Scientist: The target is RelE, an addiction module toxin from Methylobacteriaceae. The site is mostly helical, with some strand and loop residues, and the binder is a nanobody.

The target sequence is: MRIFLPLDFAKRAAKQKVTDNDLREAVARAERDLIDARLGLALIKQRIPRAGQGRSGGFRSIIVYKRGTIAIFLHLFAKNARANLTKTETQVFRDLAATLASLSDEALERVAAAQSWRRIDDGKRDDALPQ

The starting nanobody is: EVQLVESGGGVVQPGGSLRLSCAASGFTLMFYNMYWYRQAAGIERELIASITPLIFRDYADSVKGRFTISRDNSENTMYLQMNSLRAEDTGLYYCVKSERPPSPNSGGPLVWGQGTLVTVSS

Here is the predicted structure of the unmutated complex.
Amino acid sequence: MRIFLPLDFAKRAAKQKVTDNDLREAVARAERDLIDARLGLALIKQRIPRAGQGRSGGFRSIIVYKRGTIAIFLHLFAKNARANLTKTETQVFRDLAATLASLSDEALERVAAAQSWRRIDDGKRDDALPQ
Amino acid sequence: EVQLVESGGGVVQPGGSLRLSCAASGFTLMFYNMYWYRQAAGIERELIASITPLIFRDYADSVKGRFTISRDNSENTMYLQMNSLRAEDTGLYYCVKSERPPSPNSGGPLVWGQGTLVTVSS
């Protein structure tokens, strides 16, 4: 499973002390169909734990997600800072998700390299299977 | 009211670095295409860096590898980190916002800041 952090997301997560394992666990929950909200095709919202915070004090992340294939973390926000995205904001994320989800593996790797995305894959190997 | 306020310009020696800031108000910066333009005396404005919502950054060939566009969405602020500065980088640097959030019909830059001056001289 490939997991990417675009540059802005990676900086925000580091500033907020969100760890790579916190992000991997959010993806692992999605892989088990434990998805907090589905916002559109290939677009989900997941809770992210916040150090020293209970359930209500955590973060949320908007993620481009294809089961067993890819997760791209787009946006990180605190629960109490924003309860819901607007329709316009959701549509910006949906359009982006559609573009990214349509890329071949090779095209996605090229984009990730050109845009300096950080990769934090879950360490699971599936290269023995046809892709 | 939409406002873009640039800061961080100044005088620097060749090979030096500067970081420009663009504080935005009246809109949520992360949902718009944002740009840095520069203008040297007697020359048309040049697009030097762009950032789309969340993901894509692009640069003019003249600044690739030396300049980095970024943003901090919690402060609604865009930045331009300029390294390895050269005399030809001297000019007035503008923060620019697209009129609308990206869509198939998104247009070019429409809202301009006042500019911040960068002078590269020995």

Colleague: Numbering runs sequentially along each chain, without an antibody scheme. All structures and binding effects here are inferred by computation, not observed.

Scientist: Our first template is the starting design. What does R57P in its CDR2 do?

Colleague: Predicted affinity falls. Proline removes a positive charge and a backbone NH, but neither design has a reliable binding pose, so contacts cannot explain the result.

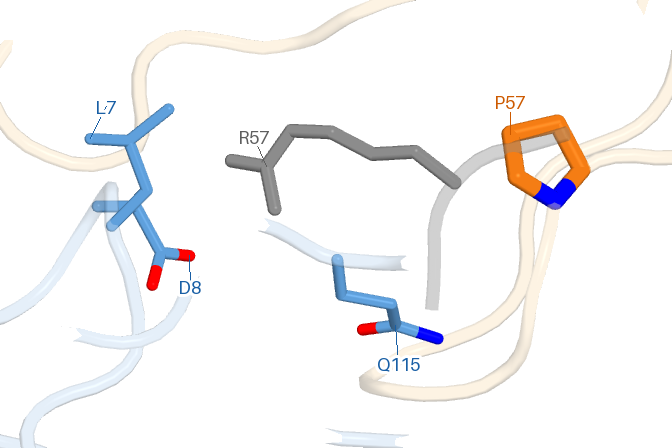
Binder change R57P near target L7, D8 and Q115, with the old side chain gray, the new one orange and target residues blue. Each close-up shows one of several predicted models, with close polar atoms joined by dashes; the text goes by what most predictions agree on, which may be fewer bonds.

Scientist: What about F31H in CDR1, with I55R and F56Y in CDR2?

Colleague: The calculation disfavors that candidate. Three hydrophobic side chains become more polar, though with no dependable pose before or after, the cause is unclear.

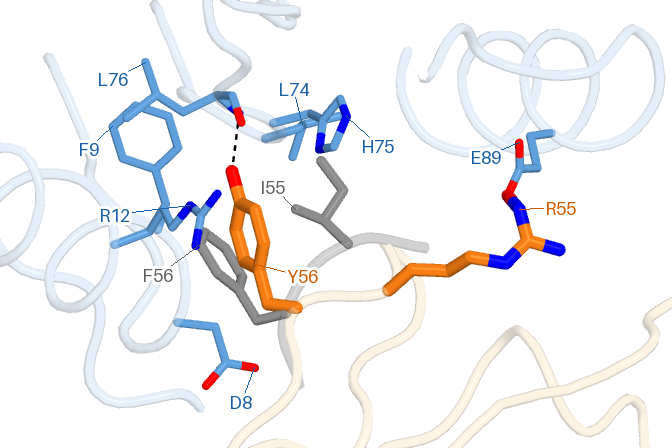
I55R and F56Y near target D8, F9, L74 and H75, with the old binder laid onto the new pose.

Scientist: And I55L alone?

Colleague: It is predicted to be deleterious. Both poses are uncertain, but leucine differs from isoleucine only in where it branches, which suggests that shape matters here.

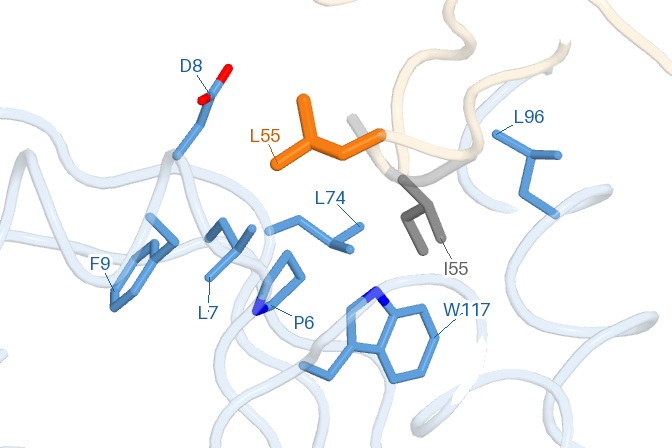
I55L near target P6, L74, L96 and W117.

Scientist: How does M30T in CDR1 fare alongside I55Y and R57V?

Colleague: Predicted affinity falls. Two long side chains shorten and position 55 gains a ring, but there is still no trustworthy interface to interpret.

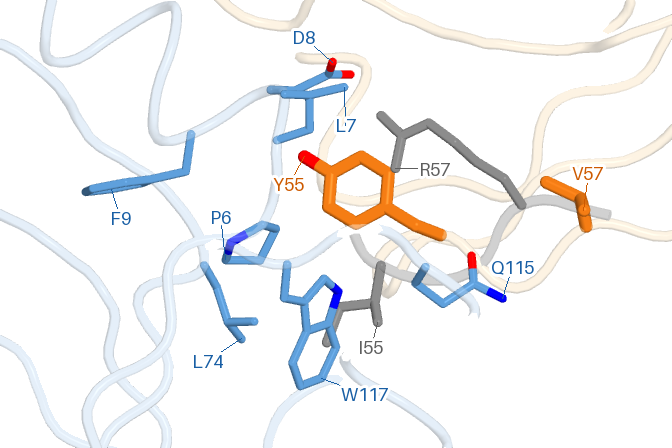
I55Y and R57V near target P6, D8, Q115 and W117.

Scientist: Suppose the candidate combines F31R, I55L and R57S?

Colleague: It is disfavored by the calculation, so the starting design remains the template. A positive charge effectively moves from CDR2 to CDR1, and the binder's placement stays unresolved.

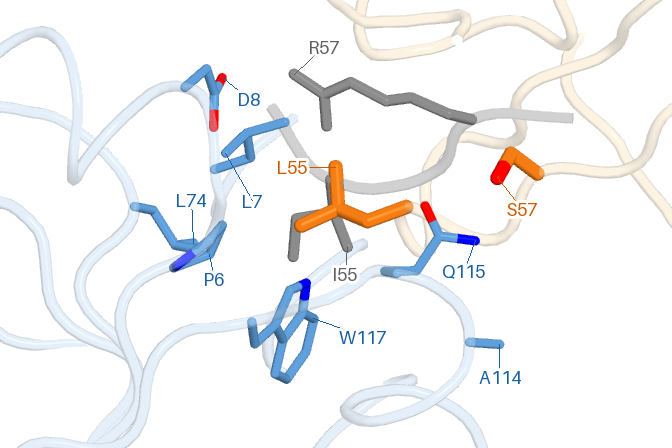
I55L and R57S near target P6, D8, Q115 and W117.

Scientist: What happens with P102A in CDR3?

Colleague: Predicted affinity rises, and this candidate becomes the template. The model now gives a credible pose, in which binder A102 only grazes target V92 and D95. That contact hardly explains the gain; removing proline's backbone constraint may let the loop settle differently. Much of the packing comes from binder M30, F31, L54, I55 and F56.

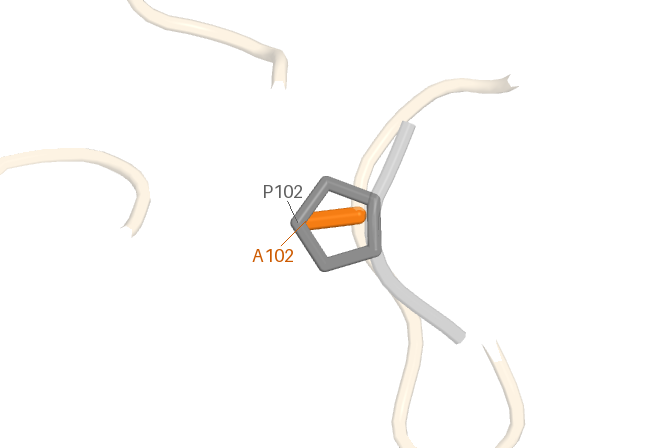
P102A, with no target residue close enough to be drawn.

Scientist: With A102 carried forward, what does I55T do?

Colleague: The change is predicted to be deleterious. In the template, binder I55 nestles against target P6, L96 and W117, whereas the threonine candidate has no reliable pose. Threonine keeps the branching but is smaller and polar, probably a poor match for that hydrophobic patch.

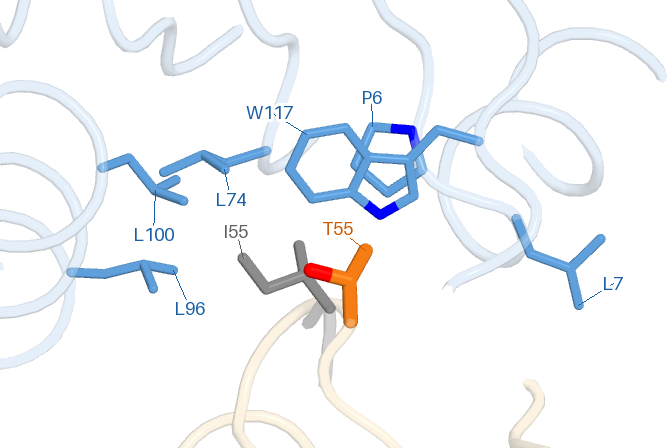
I55T laid onto the template's pose, near target P6, L96 and W117.

Scientist: And I55F and F56I, together with S103R in CDR3?

Colleague: Predicted affinity falls. Besides I55's packing, the template has F56 against target V111 and Q115, and S103 brushing target D95. The candidate cannot be placed with confidence. The swapped hydrophobic side chains may fit poorly, but the arginine could also be responsible.

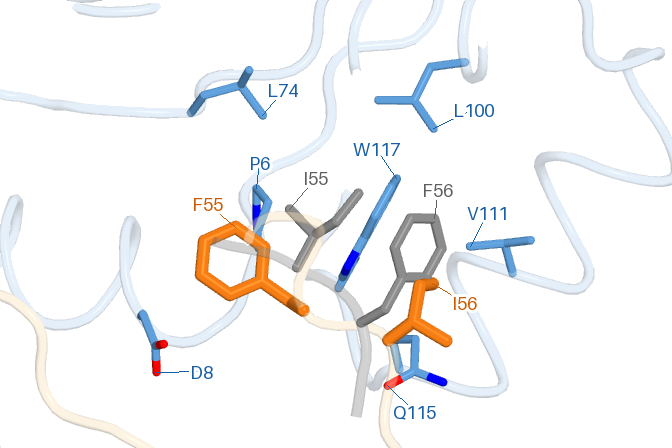
I55F and F56I near target P6, V111, Q115 and W117.

Scientist: What about M30R by itself?

Colleague: The calculation disfavors it. Binder M30 rests on target H75 and F93, and with arginine the pose becomes uncertain. A flexible, uncharged side chain plausibly suits those rings better than a longer, charged one.

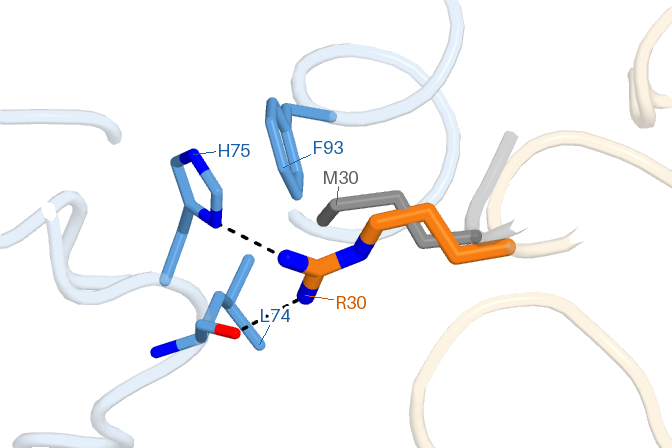
M30R near target L74, H75 and F93.

Scientist: And I55R on its own?

Colleague: That is predicted to be deleterious. Isoleucine's packing against target P6, L96 and W117 gives way to an unresolved interface. The likely difficulty is burying a large, charged group among nonpolar neighbors.

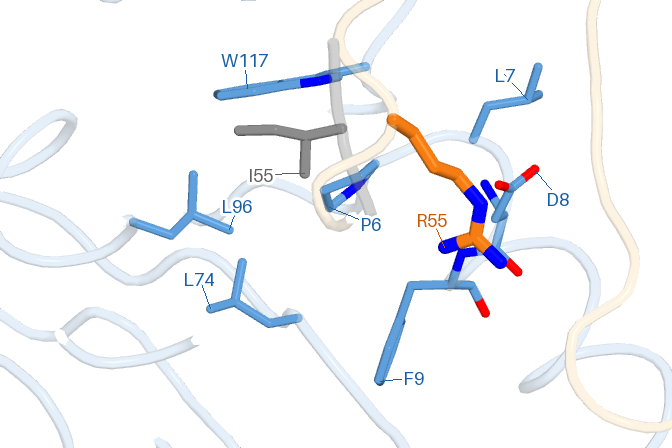
I55R laid onto the template's pose, near target P6, L74, L96 and W117.

Scientist: How do F31Y, L54D and I55L fare together?

Colleague: Predicted affinity falls sharply. In the template, binder F31 lies against target E89, V92 and F93, while L54, next to I55 in CDR2, meets target L74, F93 and L96. No dependable pose survives. Placing aspartate's charge on that greasy surface is a plausible cost, although the three changes cannot be separated.

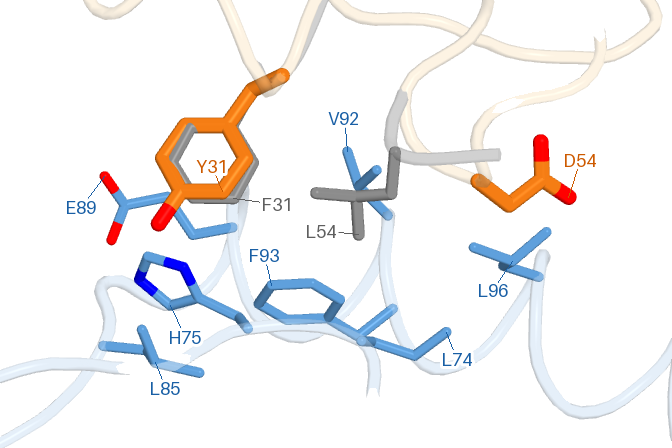
F31Y and L54D laid onto the template's pose, near target L74, E89, V92, F93 and L96.

Scientist: What of M30E, L54P and F56L?

Colleague: The combination is disfavored by the calculation. All three original residues pack against the target, and the new contacts are uncertain. Glutamate adds charge, proline restricts the backbone, and leucine removes the ring that meets target V111 and Q115. Any of these could contribute.

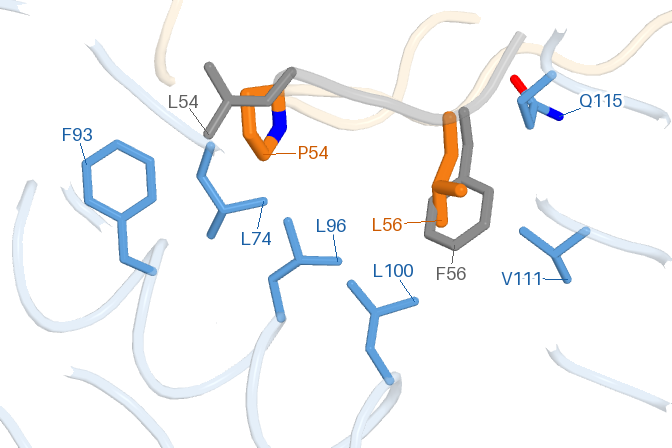
L54P and F56L near target L74, F93, L96, V111 and Q115.

Scientist: And M30S, L54M and F56L?

Colleague: Predicted affinity falls, and the binder has no settled placement. Positions 54 and 56 stay hydrophobic but change shape, while serine may be too short to reach target H75 as methionine does.

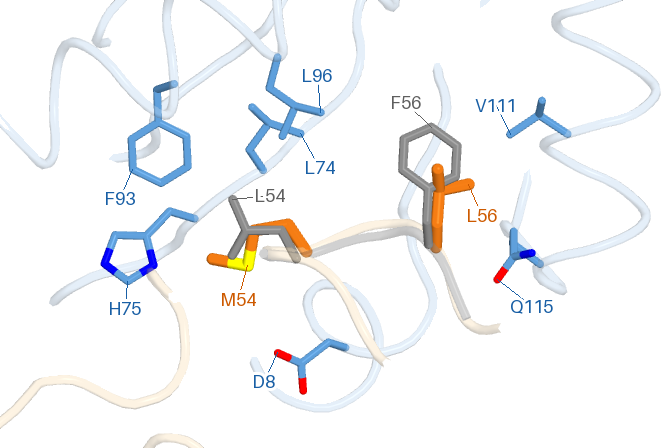
L54M and F56L near target L74, F93, L96, V111 and Q115.

Scientist: What if F56L comes with F31N and L54Y?

Colleague: That candidate is predicted to be deleterious. Binder F31 and L54 both contact target F93 in the template, so a small polar residue and a bulky ring might disturb their shared packing. Without a credible new pose, that remains conjecture.

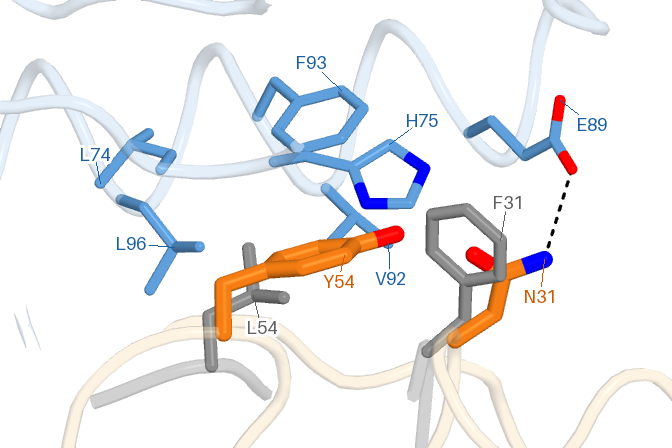
L54Y and F31N near target L74, E89, V92, F93 and L96.

Scientist: How about M30S, F56L and A102V?

Colleague: The calculation strongly disfavors it, and the template still carries only P102A. Two packing residues shrink, and the alanine skimming target V92 and D95 becomes branched. The resulting pose is unreliable, so contacts do not explain the size of the drop.

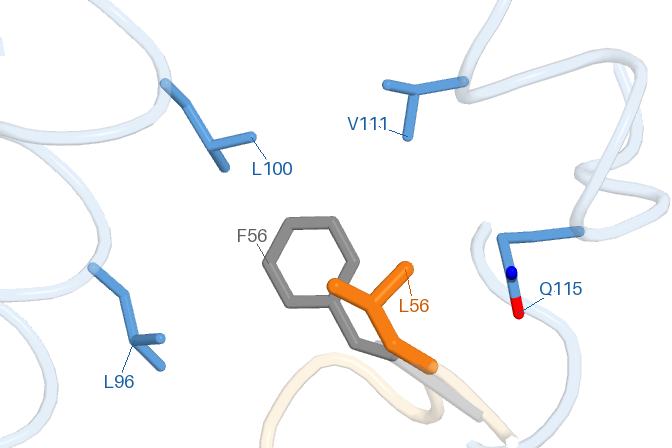
F56L near target L96, L100, V111 and Q115.

Scientist: What do P53R and D58N in CDR2 do, combined with S103G?

Colleague: Predicted affinity rises greatly, and all three enter the template. Where binder P53 rests on target V92, R53 forms hydrogen bonds to target T99 and the backbone of D95. Binder D58 has no steady target contact, whereas N58 lightly touches target Q115. Binder G103, like the serine, only brushes target D95.

The neighbors shift too: binder L54 trades target L74 for V92, and binder M30 loses target F93. Arginine's reach to polar groups on the helix is an attractive explanation, but removing a negative charge or loosening CDR3 may also help, and no candidate isolates these changes.

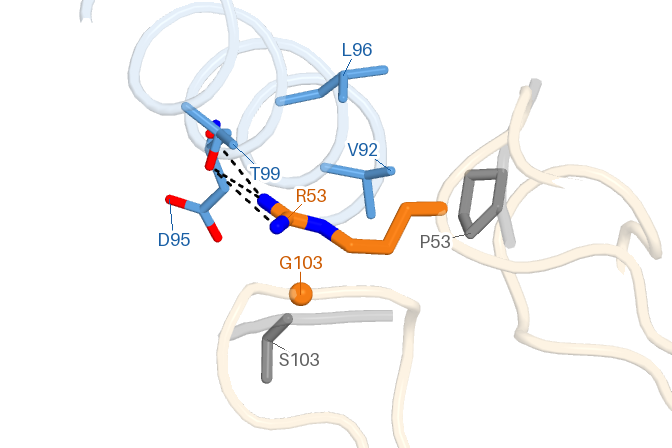
P53R and S103G near target V92, D95, L96 and T99.

Scientist: Which design is best overall?

Colleague: That one, carrying P53R, D58N, P102A and S103G. The calculation favors it far above the start, and its interface is modelled with confidence.

Its sequence is: EVQLVESGGGVVQPGGSLRLSCAASGFTLMFYNMYWYRQAAGIERELIASITRLIFRNYADSVKGRFTISRDNSENTMYLQMNSLRAEDTGLYYCVKSERPAGPNSGGPLVWGQGTLVTVSS

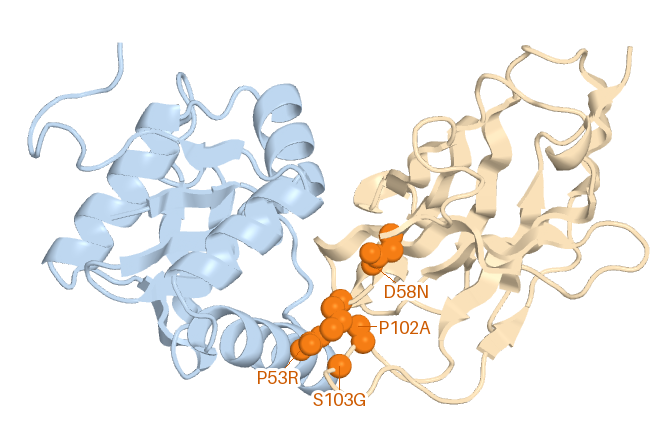
The whole final complex, with the target pale blue, the binder pale orange and side chains that differ from the start as orange spheres.

Scientist: So what does this target want from a binder?

Colleague: The predictions favor a hydrophobic core built from CDR1 and CDR2. Binder M30 lies on target H75, and the ring of binder F31 on target E89, V92 and F93. Binder L54 covers target V92, F93 and L96; binder I55 fits against target P6, L74, L96 and W117; and binder F56 now meets target L96 and Q115.

Around that core, the favored design uses arginines. Binder R53 hydrogen-bonds to the helix, while binder R57 and framework R71 form salt bridges with target D8. R57 also packs against target L7 and makes a backbone hydrogen bond to target Q115. In CDR3, P101 and P104 rest on target T88 and D95 respectively, with small residues between them, and alanine is favored over proline at 102.

The single changes argue against arginine at binder position 30, proline at 57, and threonine, arginine or even leucine at 55. Replacements at 31, 54 and 56 appear only in combinations, all disfavored, so the predictions support keeping F31, L54 and F56, with less certainty about each one alone.